A histidine on a loop stands out among the many arginines of this site, which lies on a ClpA/ClpB-like protein from Kutzneria. The binder is a 93-residue minibinder. Nothing here is measured in an experiment: structures and binding effects alike are computed.

Target sequence: MASRGTSTRKPVSERTSRALAIARREARAQVSSGHLLLGALHPDGGGIKIDADLDELREHVAKLTDGPSDPHVRLSDRVKRVLTEHRSIRDVVTALLDDPESTASRALARAGVDPALLRGKTDKVSRELKYR

Starting binder: SMKELEKLLKEFLKLVEDFLANRKELKEEAKEAAAEAEDEDDDEREPAPYWEYLANAQMMADEILDMAAELGDEEIIDIATEAYNRLFDAFFQ

Predicted complex (target, then binder):
Amino acid sequence: MASRGTSTRKPVSERTSRALAIARREARAQVSSGHLLLGALHPDGGGIKIDADLDELREHVAKLTDGPSDPHVRLSDRVKRVLTEHRSIRDVVTALLDDPESTASRALARAGVDPALLRGKTDKVSRELKYR
Amino acid sequence: SMKELEKLLKEFLKLVEDFLANRKELKEEAKEAAAEAEDEDDDEREPAPYWEYLANAQMMADEILDMAAELGDEEIIDIATEAYNRLFDAFFQ
């Protein structure tokens, strides 16, 4: 039987779980907000599509997180907080970009991508409109 | 505390072994659930247990590593890392 005490909070969405898995695979010592952003934009991860050069963005994240590898990859404090407070990949990305000092925000700035592109980019169908 | 860490590690290792023992069935359930919900926004729906195992494992492993690092217990760090990597590798197969 399933353990009732395994989790006391609502789990993250399927997209968020996939994005985190991609982020952890790419991180060298710590899963930063930049790595989680890359996971959110990855077609096998979060699947958020933007008109931007993802290879360039990956290079900026790599430079911002440059350092020695660690076999015991950890989540940054920011990533832990965001994943505790938010479930959907859209809400997670929004939270990462609310802080202009986050690795995600800094990588976008280096790539010349306006964070509002991601914040203002919503599905064409909102739940309210979809069910009206 | 060391007592809390050992309890959390035991729970985590059981979660990993449960996943590995049931991976194929869990994956098939997730595929069936996705097929039945094909037009629903997967960002809003509750994840199938297959995905929930991954999310829980990632967060539990990180909590264990935080606690073990504070207590200086490198053996527990290695045990948790190895178990997480077994689940992670199997998840994508």

Each mutant is made from, and compared with, the baseline, meaning the best design so far.

## Mutant 1

Binder Leu65, on helix 2, rests against target Arg74. What would you expect p.Leu65Gln to do to binding?

Probably nothing, so the baseline stays. Gln65 only grazes target Arg24, His72, Val73 and Arg74, suggesting that the leucine's contact contributes little.

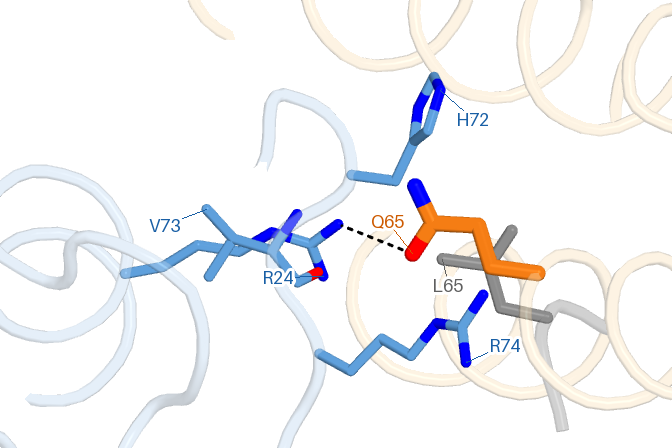
The p.Leu65Gln change, with the old side chain gray, the new one orange, and target Arg24, His72, Val73 and Arg74 blue. Here and below, any dashes link polar atoms that lie close in one sampled model; some don't hold up in repeat predictions, and the text doesn't count them.

## Mutant 2

Binder Asp78, on helix 3, hydrogen-bonds to the target's loop histidine, His72. Would p.Asp78His be expected to raise or lower binding?

Neither, most likely, and the change is dropped. His78 merely brushes target His72, so that bond appears dispensable.

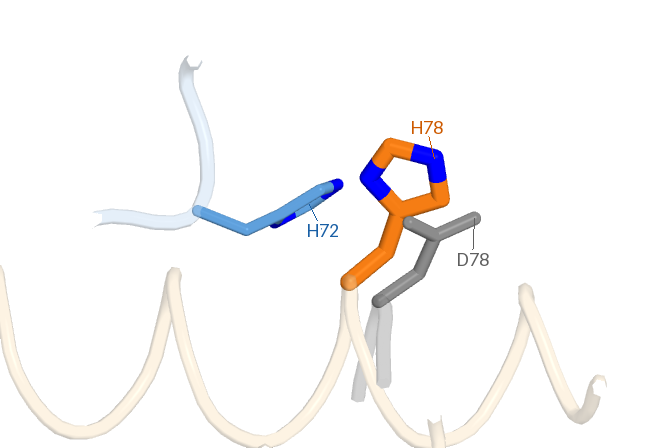
The p.Asp78His change beside target His72.

## Mutant 3

On binder helix 2, Gln58 touches target Leu20, while Asp66 forms salt bridges with target Arg74 and Lys80. Would p.Gln58Ser with p.Asp66Tyr hurt predicted binding?

No real effect is predicted, and neither is kept. Ser58 hardly reaches the target, and Tyr66 lies against target Arg74. An aromatic ring beside arginine may offset the lost bridges.

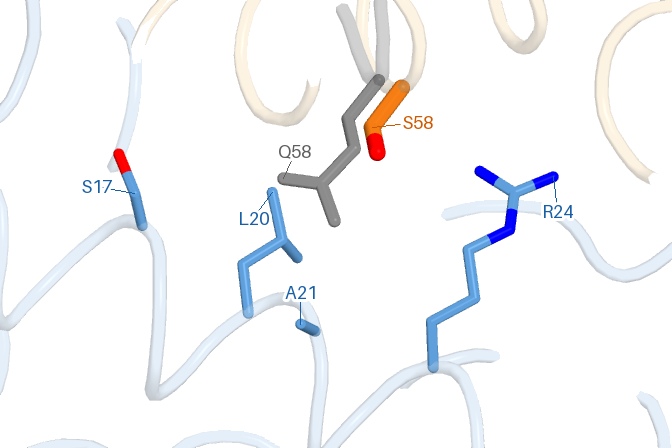
The p.Gln58Ser change with target Ser17, Leu20, Ala21 and Arg24.

## Mutant 4

Binder loop residue Asp41 forms a salt bridge with target Arg90, and Ile77, on helix 3, touches target His72. Might a mutant with p.Asp41Arg and p.Ile77Ala be expected to bind more poorly?

No; it is predicted to bind far better and becomes the baseline. Arg41 has no stable partner, while Ala77 still touches His72. The binder shifts, bringing its Leu54 against target Ser17 and its Glu74 into a hydrogen bond with His72, though some other contacts go. The new seating may explain the gain, but neither change can be credited alone.

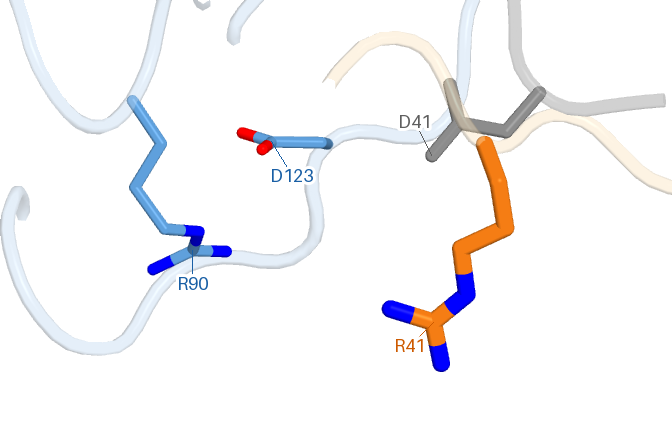
The p.Asp41Arg change with target Arg90 and Asp123.

## Mutant 5

Binder Asp62, on helix 2, touches target Leu75, hydrogen-bonds to its backbone and pairs with target Lys80. Thr81, on binder helix 3, hydrogen-bonds to target His72. Does p.Asp62Lys with p.Thr81Tyr weaken the modelled interaction?

Yes, the predicted interaction is far weaker, and both are discarded. The binder cannot be placed reliably, so its contacts are unknown. Lysine may be repelled by target Lys80, and tyrosine may crowd His72.

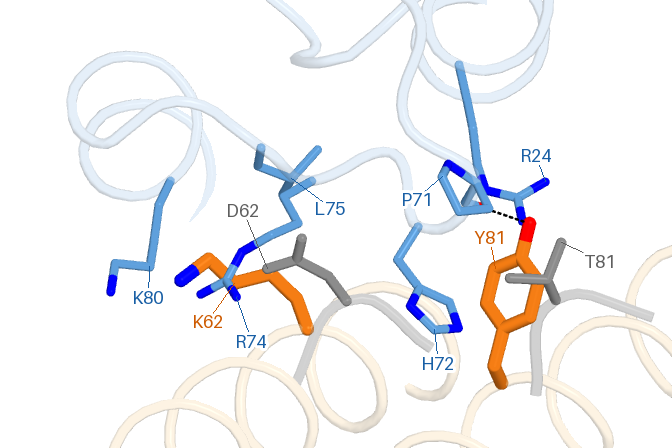
The p.Asp62Lys and p.Thr81Tyr changes with target His72, Arg74, Leu75 and Lys80.

## Mutant 6

Binder loop residue Glu40 has no lasting contact, while Thr81 bonds to target His72. What would you expect from p.Glu40Leu with p.Thr81Arg?

Weaker binding is predicted, so the baseline stays. Leu40 finds no partner, while Arg81 bonds to His72 and touches target Pro71. The binder moves, and its Glu74 and Asp78 lose contacts with His72. A long side chain at 81 may unsettle this cluster, though the loop change could also contribute.

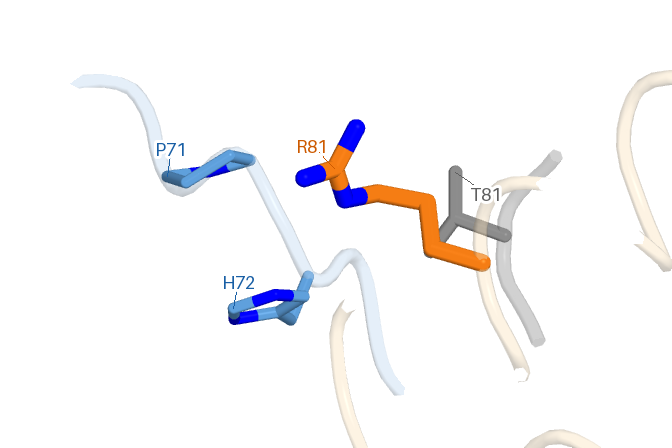
The p.Thr81Arg change beside target Pro71 and His72.

## Mutant 7

Binder loop residue Asp39 has no regular partner. Trp51, on binder helix 2, hydrogen-bonds to target Glu14 and lies against it and Arg18. Would p.Asp39Asn with p.Trp51Lys be predicted to raise or lower binding?

Neither is expected, and the pair is dropped. Asn39 stays free, and Lys51 forms a salt bridge with Glu14. The binder shifts, trading contacts at target His72 for others at Ala21 and Arg24. These exchanges may roughly cancel.

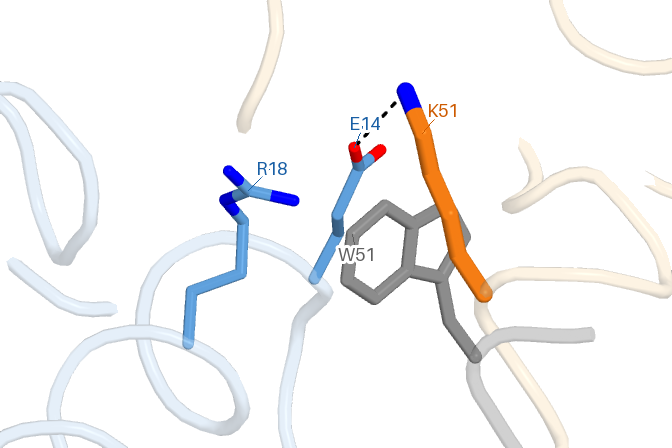
The p.Trp51Lys change with target Glu14 and Arg18.

## Mutant 8

Binder loop residue Glu46 grazes target Lys10, and binder Ala77 touches target His72. Would p.Glu46Asp with p.Ala77His be expected to hurt binding?

Yes, it is predicted to hurt, and neither is kept. Asp46 pairs with target Arg87 and His77 hydrogen-bonds to His72, but the binder shifts and loses contacts with target Glu14, Arg15 and Ser17. The new bonds may come at the cost of a better overall fit.

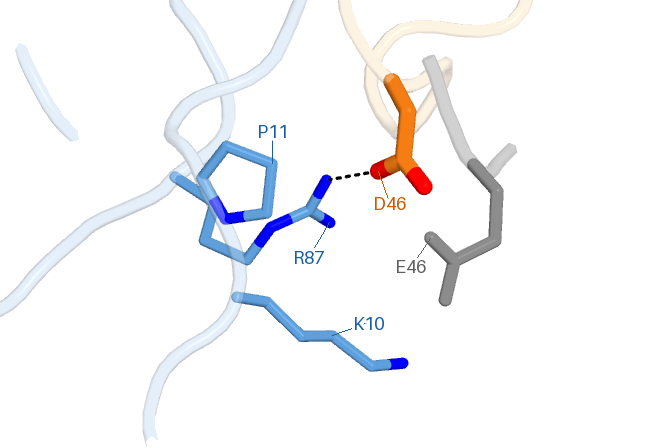
The p.Glu46Asp change with target Lys10, Pro11 and Arg87.

## Mutant 9

Binder Lys27, on helix 1, has no stable contact. Binder Gln58 touches target Leu20 and bonds to the backbone of target Ser17. Might a mutant with p.Lys27Leu and p.Gln58Ser be expected to bind more poorly?

No; predicted binding is similar, and the baseline stands. Leu27 remains unengaged, while Ser58, in a shifted pose, touches Leu20 and hydrogen-bonds to target Arg24, perhaps replacing what glutamine supplies.

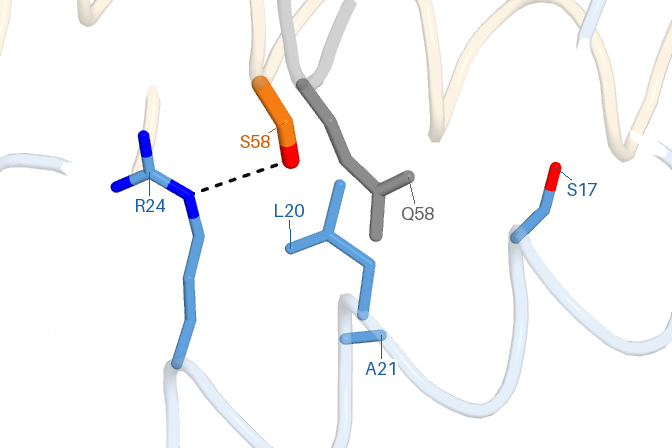
The p.Gln58Ser change among target Ser17, Leu20, Ala21 and Arg24.

## Mutant 10

Binder loop residue Asp42 hydrogen-bonds to target Ser13 and leans on target Arg15. Does p.Asp42Glu weaken the predicted interaction?

No, the modelled interaction tightens, and this becomes the baseline. Glutamate offers the same charge with longer reach, but here it sits near the target's negative Glu14. The contacts do not explain the gain.

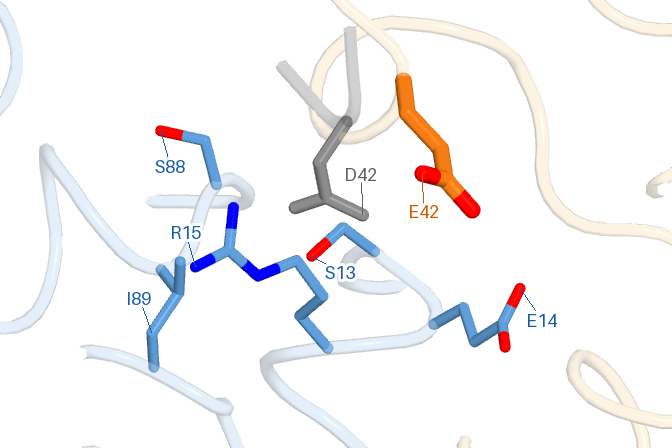
The p.Asp42Glu change with target Ser13, Glu14, Arg15, Ser88 and Ile89.

## Mutant 11

Binder Gln58 contacts target Ser17 and Leu20, while binder Asp62 holds target Leu75 and Lys80. What would you expect p.Gln58Arg with p.Asp62Asn to do?

They are predicted to weaken binding and are discarded. Asn62 keeps the backbone bond to Leu75 but loses the salt bridge. Arg58 bonds to the backbone of target Val73, yet lies near target Arg24. Adding positive charge and removing negative charge probably suits this basic surface poorly, though the two effects cannot be separated.

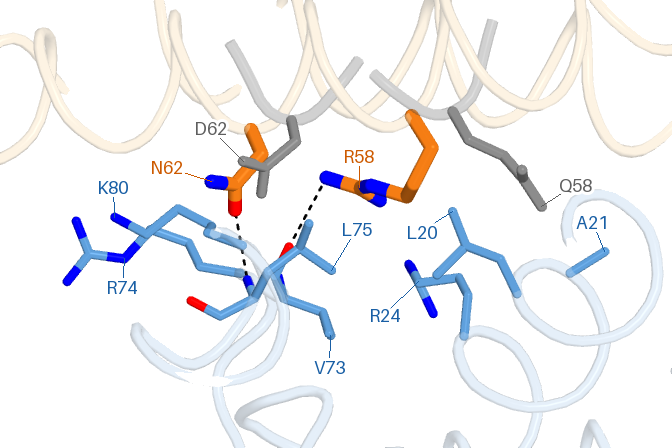
The p.Gln58Arg and p.Asp62Asn changes with target Leu20, Arg24, Val73, Leu75 and Lys80.

## Mutant 12

On binder helix 2, Trp51 contacts target Glu14 and Arg18, while Ala55 scarcely reaches target Pro11, Val12 and Ser17. Would p.Trp51Ser with p.Ala55Trp be expected to hurt binding?

No, it is predicted to help, and both enter the baseline. Ser51 still touches Glu14, and Trp55 settles against target Pro11, Val12, Leu20 and Leu83. Covering this nonpolar patch with a large ring is a plausible reason, although neither change is tested alone.

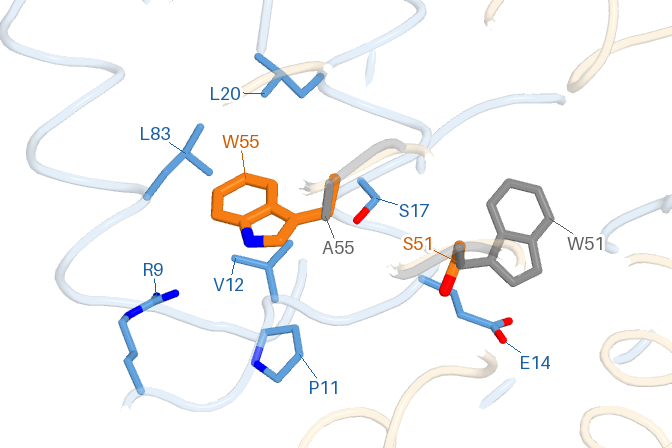
The p.Ala55Trp and p.Trp51Ser changes with target Pro11, Val12, Glu14, Leu20 and Leu83.

## Mutant 13

Binder Ala77 sits against target His72. Might the p.Ala77Leu mutant be expected to bind more poorly?

No; similar binding is predicted, and alanine stays. Leu77 also touches His72, while binder Glu74 loses its contact there. Since leucine fits, small size at 77 seems unlikely to explain mutant 4 by itself.

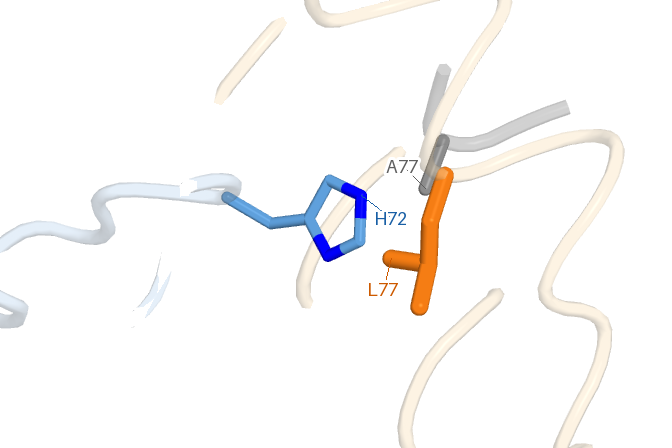
The p.Ala77Leu change beside target His72.

## Mutant 14

Binder Asp39 now grazes target Lys124, while Asn56, on binder helix 2, has no lasting contact. Does p.Asp39Gln with p.Asn56Ile weaken the predicted interaction?

No, the computed interaction is essentially unaffected, and the pair is dropped. Gln39 has no partner, and Ile56 touches target Arg4, a contact near the chain's end that seems to add little.

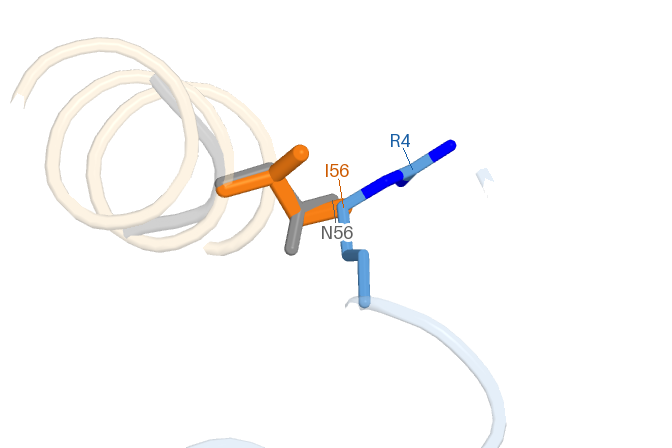
The p.Asn56Ile change beside target Arg4.

## Mutant 15

Binder Asp89, on helix 3, forms a salt bridge with target Arg25. What would you expect p.Asp89Gln to do, if anything?

Probably nothing, so aspartate remains. Gln89 makes no stable contact. The lost bridge may be worth little because water competes for both charges.

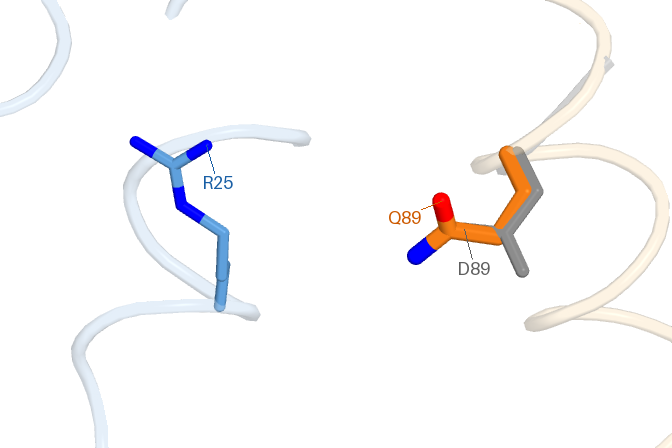
The p.Asp89Gln change with target Arg25.

## Mutant 16

On binder helix 2, Gln58 touches target Leu20 and Ala21, and Ala69 brushes target Arg74. Would p.Gln58Met with p.Ala69Gly be expected to raise or lower binding?

Neither; predicted binding is about the same, and the baseline stays. Met58 covers target Ser17, Leu20 and Ala21, while Gly69 has no partner. Contacts lost at target Arg18 and Arg132 may offset any benefit.

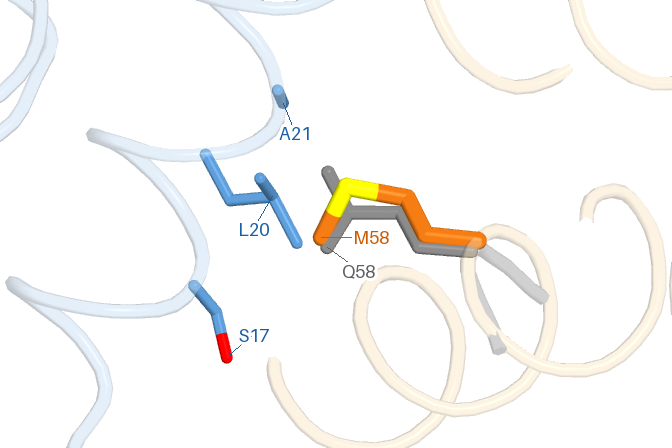
The p.Gln58Met change with target Ser17, Leu20 and Ala21.

## What the target favors

The best design is mutant 12, which carries p.Asp41Arg, p.Asp42Glu, p.Trp51Ser, p.Ala55Trp and p.Ile77Ala. It is predicted to bind far better than the start, with a confidently modelled interface.

Final binder: SMKELEKLLKEFLKLVEDFLANRKELKEEAKEAAAEAEDEREDEREPAPYSEYLWNAQMMADEILDMAAELGDEEIADIATEAYNRLFDAFFQ

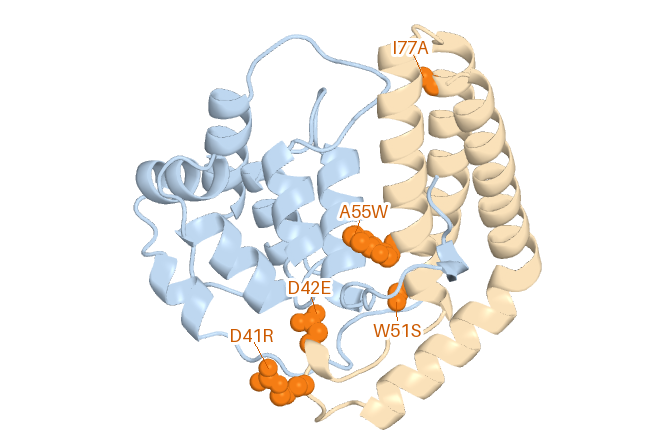
The final complex, with the target pale blue, the binder pale orange and side chains that differ from the start as orange spheres.

On binder helix 2, the predictions favor tryptophan at 55, tested together with serine at 51, against target Pro11, Val12, Leu20 and Leu83. They also favor keeping an acid at 62, facing target Lys80 and the Leu75 backbone. Binder Leu54, Phe88 and Phe92 provide nonpolar contact around target Ala21, although they are never varied.

In the binder loop, the predictions favor glutamate at 42 and, alongside Ala77, arginine at 41. In the final model, Glu42 bonds to target Ser13 and the Ile89 backbone, while Arg41 pairs with target Asp123. Around target His72, alanine or leucine suits binder position 77, and threonine is the safest choice at 81. Binder positions 65, 78 and 89 tolerate the replacements tried, and 58 accepts serine or methionine.

The predictions argue against removing the acid at 62, placing arginine at 58, enlarging 81 or putting histidine at 77. Each of these warnings is an inference from paired changes.